Scientist: The starting design is a 113-residue nanobody against a helix-turn-helix transcriptional regulator from Ruminococcus.

The target sequence is MKQTGLESISKAAGVSSQHLCRLFRQTLNCRPMEYITKRNIQAAKMLLAETQKTIDQIAGETGFCDSSYFCKIFQRFESITPSQFRSIEQAL

The nanobody sequence is DVQLQASGGGSVQAGGSLRLSCVASQNVSRFSVLGWYRQVPGSQRERVALILDGKPYAAGSVEGRFTISRDNAKNSIYLQMNNLKPEDSAVYYCRAQRGRKYWGQGTQVTVSS

Backbone model:
Amino acid sequence: MKQTGLESISKAAGVSSQHLCRLFRQTLNCRPMEYITKRNIQAAKMLLAETQKTIDQIAGETGFCDSSYFCKIFQRFESITPSQFRSIEQAL
Amino acid sequence: DVQLQASGGGSVQAGGSLRLSCVASQNVSRFSVLGWYRQVPGSQRERVALILDGKPYAAGSVEGRFTISRDNAKNSIYLQMNNLKPEDSAVYYCRAQRGRKYWGQGTQVTVSS
Repeated sequence: MKQTGLESISKAAGVSSQHLCRLFRQTLNCRPMEYITKRNIQAAKMLLAETQKTIDQIAGETGFCDSSYFCKIFQRFESITPSQFRSIEQAL
Repeated sequence: DVQLQASGGGSVQAGGSLRLSCVASQNVSRFSVLGWYRQVPGSQRERVALILDGKPYAAGSVEGRFTISRDNAKNSIYLQMNNLKPEDSAVYYCRAQRGRKYWGQGTQVTVSS
């Protein structure tokens, strides 16, 4: 099982991923968080293309605190929304 | 059915440029999605660039280097590839979508260091 940076920190600190994600957004404005986010976006792309998991499920499984934040960040990396990405990649 | 014919691939030195072309058998304005994908042996096809509802998008890995465009009069889409790197070597496929997706035949791009 691949462990994300946020999930590792959340488990070690005993706090929710949602709470930890909020703290990173509010207090950290640095390159390490962007690196972790890029890794998580790559994982989300695989799940969007290969599964029928909901956007909320994928956000949670890939270390994002909520689906709204996930969608915003996904669009910054991919230029399109998660739903658009899935529709395009899963089209017959 | 929709037929797509890709061309323009070839061998180029790192830092060079190529322009890929894809001619469609139907007016390209009829498709909500037009795009270019690439595939290296042993990997899944990877999205490189799209035109979605008329607006162009490029994947982060090629942002600033690759530009997708279309010419409705010639029923064609293009991929302008600049500052090519060895990791850009792949078979490139054009794609069109309106409900179903349609793929062109691949064109090989090889970038030597």

How does it sit on the target?

Colleague: It has no reliably predicted placement. Every structure and outcome here is computed, and none rests on a binding measurement. Residues are numbered sequentially along each chain, without an antibody numbering scheme, and each variant is compared with the incumbent, the best design so far.

Scientist: Which direction does predicted binding move with L50N, in CDR2?

Colleague: Upward, so this variant becomes the incumbent. The nanobody now takes a defined pose, with N50 just brushing the target's I88. That faint contact hardly explains the gain, though a smaller, polar side chain may help the surrounding surface settle.

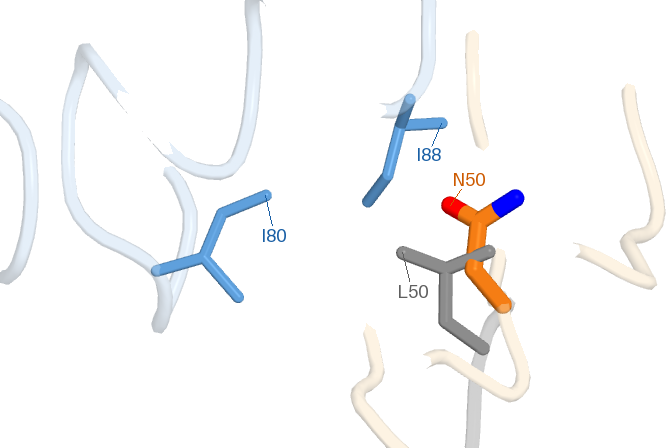
L50N near target I80 and I88, with the old side chain gray, the new one orange and target residues blue. Dashes in these pictures mark polar contacts in a single prediction; the description keeps to bonds found in a majority of the models.

Scientist: What is the modelled impact of L52V, also in CDR2?

Colleague: Predicted binding strength decreases, and the incumbent stays. L52 packs against the target's Q84 and I88, whereas valine reaches only I88. Being one carbon shorter, it probably cannot span both.

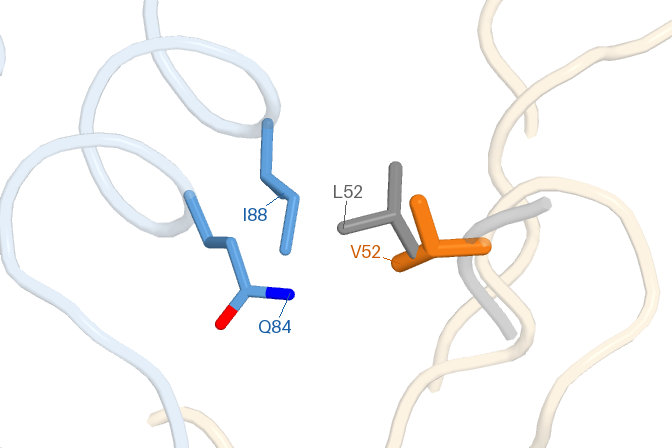
L52V with target Q84 and I88.

Scientist: Does the variant with Y57G and A58S, both in CDR2, show enhanced predicted affinity?

Colleague: Yes, enhanced, and both mutations carry forward. Y57 lies against the target's I80, while glycine only grazes S79. Position 58 keeps its backbone hydrogen bond to target S79. Removing the ring may let the loop settle more comfortably, but neither mutation can be credited alone.

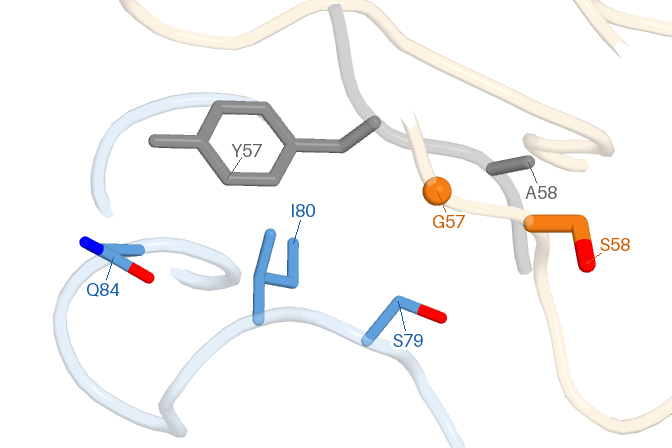
Y57G and A58S with target S79, I80 and Q84.

Scientist: Does pairing R95M with K101Q in CDR3 leave less predicted affinity than the incumbent has?

Colleague: Yes, far less, so both are dropped. In the incumbent, R95 hydrogen bonds to the backbone of target I88, and K101 to that of I88 and Q90. The variant has no dependable pose. Positive side chains suit the exposed carbonyls at a helix end, and this pair removes two together, so their separate importance is unclear.

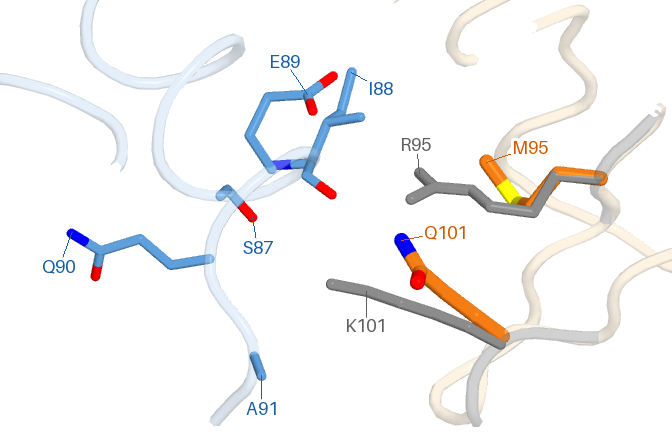
R95M and K101Q overlaid on the earlier pose, beside target S87 through A91.

Scientist: Which way does predicted binding go with L52F and G57N?

Colleague: Sharply downward, and the incumbent stands. The pose shifts: F52 rests on target I88 instead of Q84, and N57 loses glycine's light touch on S79. The binder's Q97 gains packing on target A91, but K101 loses both backbone hydrogen bonds. Added bulk in CDR2 may be displacing the whole nanobody.

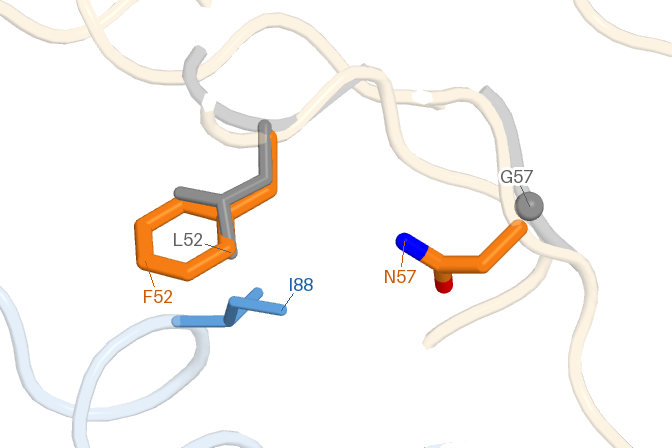
L52F and G57N near target I88, with the old binder laid onto the new pose.

Scientist: How does R98S, in CDR3, affect predicted binding strength?

Colleague: It is essentially unaffected, so the incumbent keeps R98. Neither arginine nor serine makes a lasting contact with the target, which probably explains why this charge matters little.

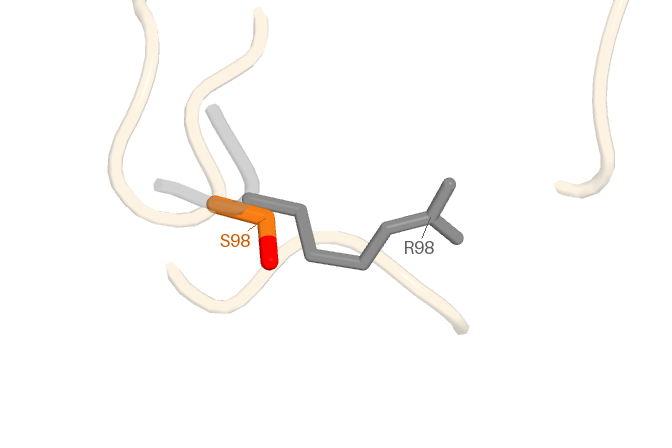
R98S, with no target residue close enough to draw.

Scientist: Is the S58D variant predicted to have enhanced affinity?

Colleague: No, greatly diminished, and it is set aside. S58 hydrogen bonds through its backbone to target S79, but with aspartate no reliable pose emerges. Aspartate has the same backbone, so the side chain is the likely trouble, perhaps through extra size or a negative charge near the target's E78.

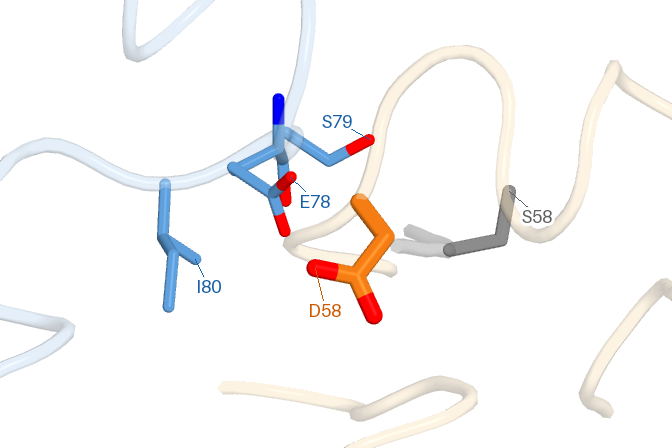
S58D overlaid on the earlier pose, beside target E78, S79 and I80.

Scientist: Does L52D retain less modelled affinity than the incumbent?

Colleague: Yes, much less, and leucine stays. L52 packs on target Q84 in the incumbent, while the variant's placement becomes uncertain. Aspartate is short and charged, and shielding it from water where a hydrophobic side chain sat is probably costly.

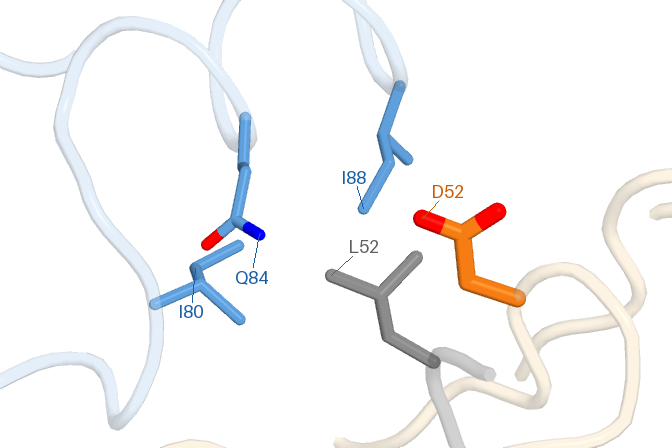
L52D with target I80, Q84 and I88.

Scientist: Where does predicted binding move when S58D comes with A59G?

Colleague: Far downward, so neither is kept. The incumbent has the S58 bond to target S79, and its A59, also in CDR2, skims target F77 and E78. The variant finds no settled pose. S58D does similar damage alone, so we learn only that glycine at 59 does not rescue it.

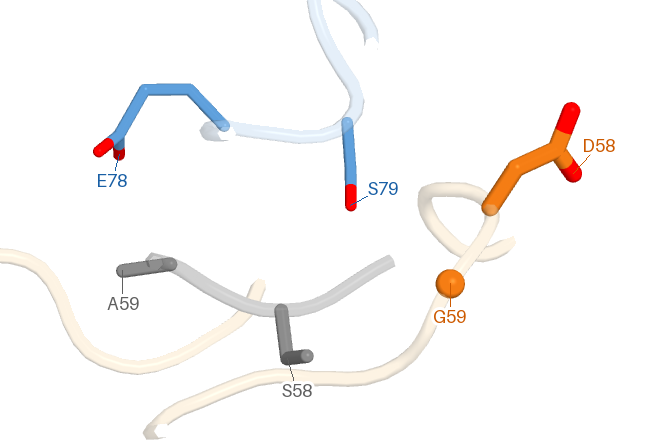
S58D and A59G overlaid on the earlier pose, beside target E78 and S79.

Scientist: What do G57N and the CDR3 mutation Q97Y do to predicted binding strength?

Colleague: It decreases steeply, and the incumbent remains. G57 lightly touches target S79, and Q97 does the same at S87 and I88. With both enlarged, the pose is no longer trustworthy. Either close approach could lack room for a bigger residue.

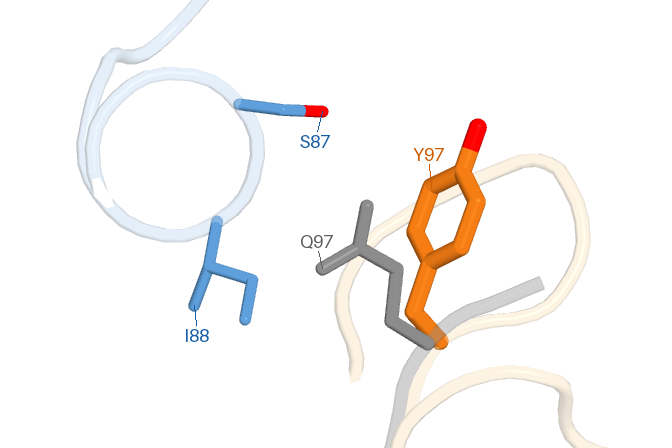
Q97Y overlaid on the earlier pose, beside target S87 and I88.

Scientist: Do N50D and G57L together enhance predicted affinity?

Colleague: No, it is strongly diminished, and both are discarded. In the incumbent, N50 just reaches target I80 and G57 just reaches S79; the variant cannot be placed with confidence. A charge beside hydrophobic I80 and bulk in place of glycine are both plausible causes.

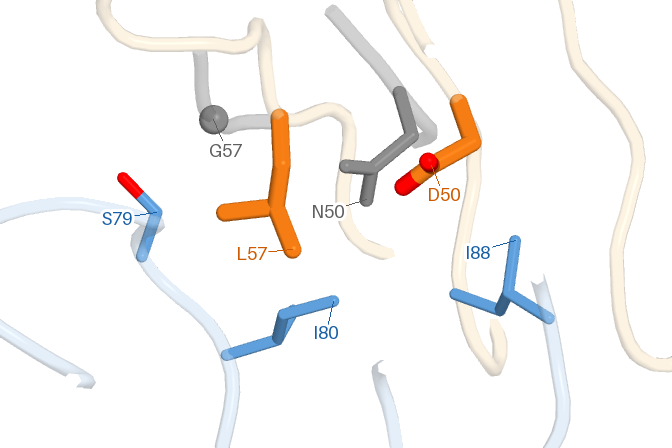
N50D and G57L with target S79, I80 and I88.

Scientist: Does N50D with S58K retain less predicted affinity?

Colleague: Yes, far less, so the incumbent holds. No convincing pose remains to support the N50 contact with target I80 or the S58 bond to S79. Lysine might seem to suit the target's nearby E78, yet this pair fares poorly too. Position 58 may prefer something small, although N50D could account for the loss.

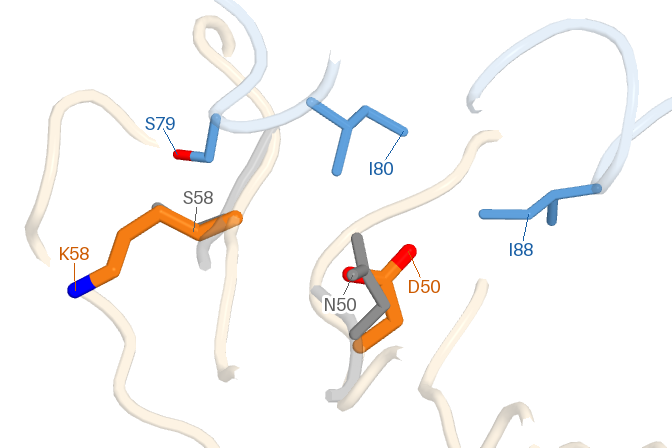
N50D and S58K with target S79, I80 and I88.

Scientist: Which direction does modelled binding take with L52N and K101Y?

Colleague: Steeply downward, and neither carries forward. The incumbent packs L52 on target Q84 and bonds K101 to the backbone of I88 and Q90, whereas the variant has no secure placement. Asparagine gives up hydrophobic surface and tyrosine gives up a flexible, charged donor, so either could be responsible.

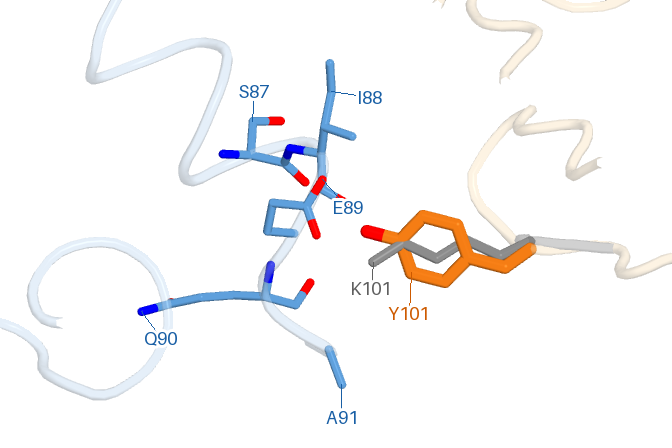
K101Y overlaid on the earlier pose, beside target S87 through A91.

Scientist: What is the predicted impact of G57V with R95L?

Colleague: Binding strength is predicted to decrease greatly, leaving the incumbent unchanged. G57 normally grazes target S79 and R95 bonds to the I88 backbone, but here the pose is unresolved. Valine restricts the backbone where glycine is flexible, and leucine cannot make arginine's bond. The pair does not tell us which matters.

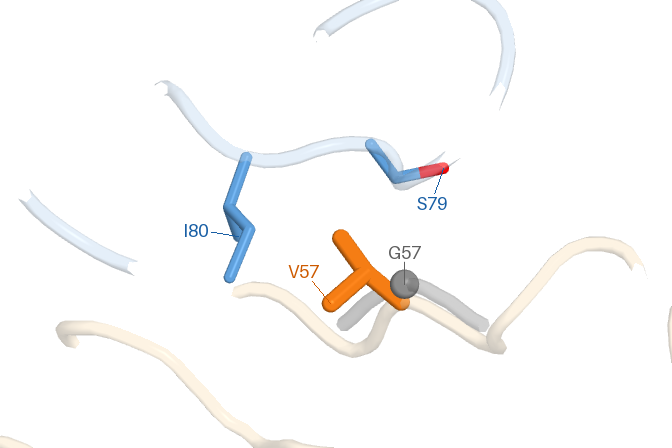
G57V with target S79 and I80.

Scientist: Does the CDR1 mutation V33Y, together with G57N, enhance predicted affinity?

Colleague: No, it is much diminished, and both are dropped. Y33 packs on target I88 as valine does, and N57 presses more fully on S79. The binder's R95 gains a salt bridge with target E89 and K101 packs on L92, but K101 loses its bonds to the I88 and Q90 backbone. The new contacts apparently do not compensate.

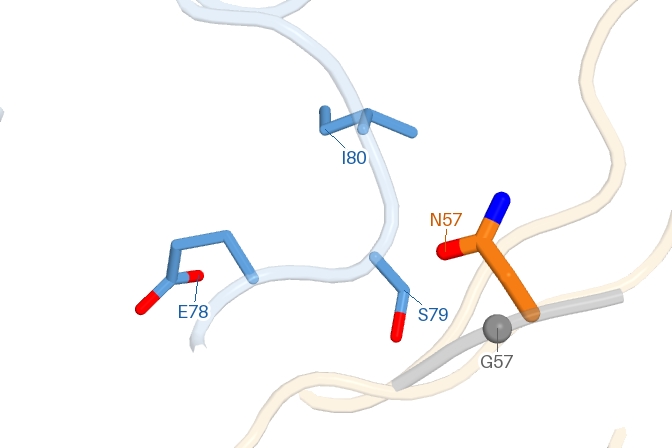
G57N with target E78, S79 and I80.

Scientist: Does the variant with D53N in CDR2 and G99A in CDR3 retain less predicted affinity?

Colleague: No, it holds more and becomes the incumbent. Neither position has a steady target contact before or after. Elsewhere, the binder's Q97 and K101 now pack on target A91, and K101 bonds to the A91 backbone in place of I88 and Q90. The effect looks indirect: alanine may stiffen CDR3, or removing a negative charge may help.

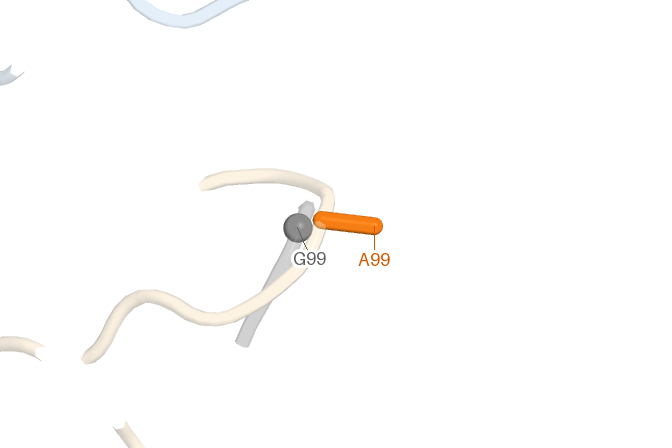
G99A, with no target residue close enough to draw.

Scientist: Which way does predicted binding move with R95V?

Colleague: Upward, and the mutation is kept. R95 packs on target I88 and bonds to its backbone, while valine makes no persistent contact. However, the binder's K101 gains backbone bonds to target I88 and E89, so a shorter residue may give lysine room. Methionine and leucine at 95 came with other mutations and in an earlier design, so their losses do not show that arginine is needed.

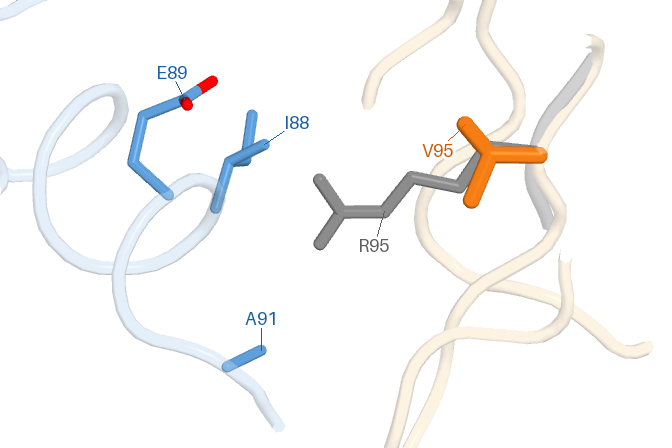
R95V with target I88, E89 and A91.

Scientist: Where does that leave the design?

Colleague: That variant is the best overall, combining L50N, D53N, Y57G, A58S, R95V and G99A. It is predicted to bind far better than the start, with a confidently modelled interface.

Its sequence is DVQLQASGGGSVQAGGSLRLSCVASQNVSRFSVLGWYRQVPGSQRERVANILNGKPGSAGSVEGRFTISRDNAKNSIYLQMNNLKPEDSAVYYCVAQRARKYWGQGTQVTVSS

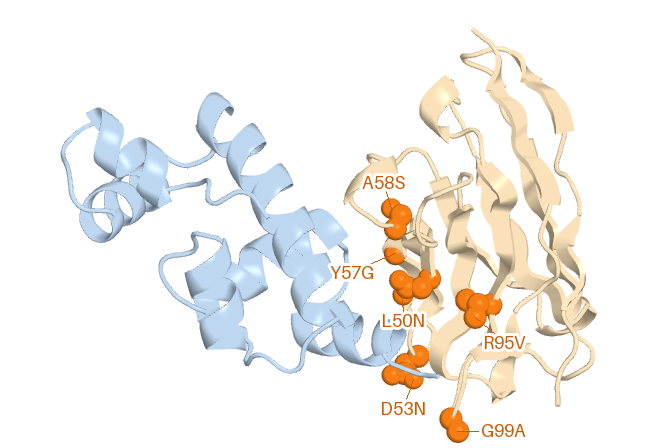
The final complex, with the target pale blue, the binder pale orange and side chains that differ from the start as orange spheres.

Scientist: What does this target want from a binder?

Colleague: The predictions favor a grip along its C-terminal stretch, from F77 to A91. At one end, the binder's S58 and framework G60 use their backbones to hydrogen bond with target S79, and with F77 and E78, respectively. Framework R47 forms a salt bridge with target E78 and packs on I80, while framework Y37 hydrogen bonds to E89 and packs against it. These framework contacts are modelled but untested by mutation.

In the middle, they favor moderate hydrophobic side chains, with binder V33 on target I88 and L52 on Q84. Both valine and aspartate at 52 weaken predicted binding. At the far end, they favor a long, positive donor at 101 for the backbone of target I88, E89 and A91, with Q97 packing on A91 and a compact valine at 95.

They also favor neutral asparagine at 50 and small residues at 57 and 58. Avoid aspartate at 52 or 58, and be wary of enlarging G57 or replacing K101, although the evidence for those two comes only from paired mutations.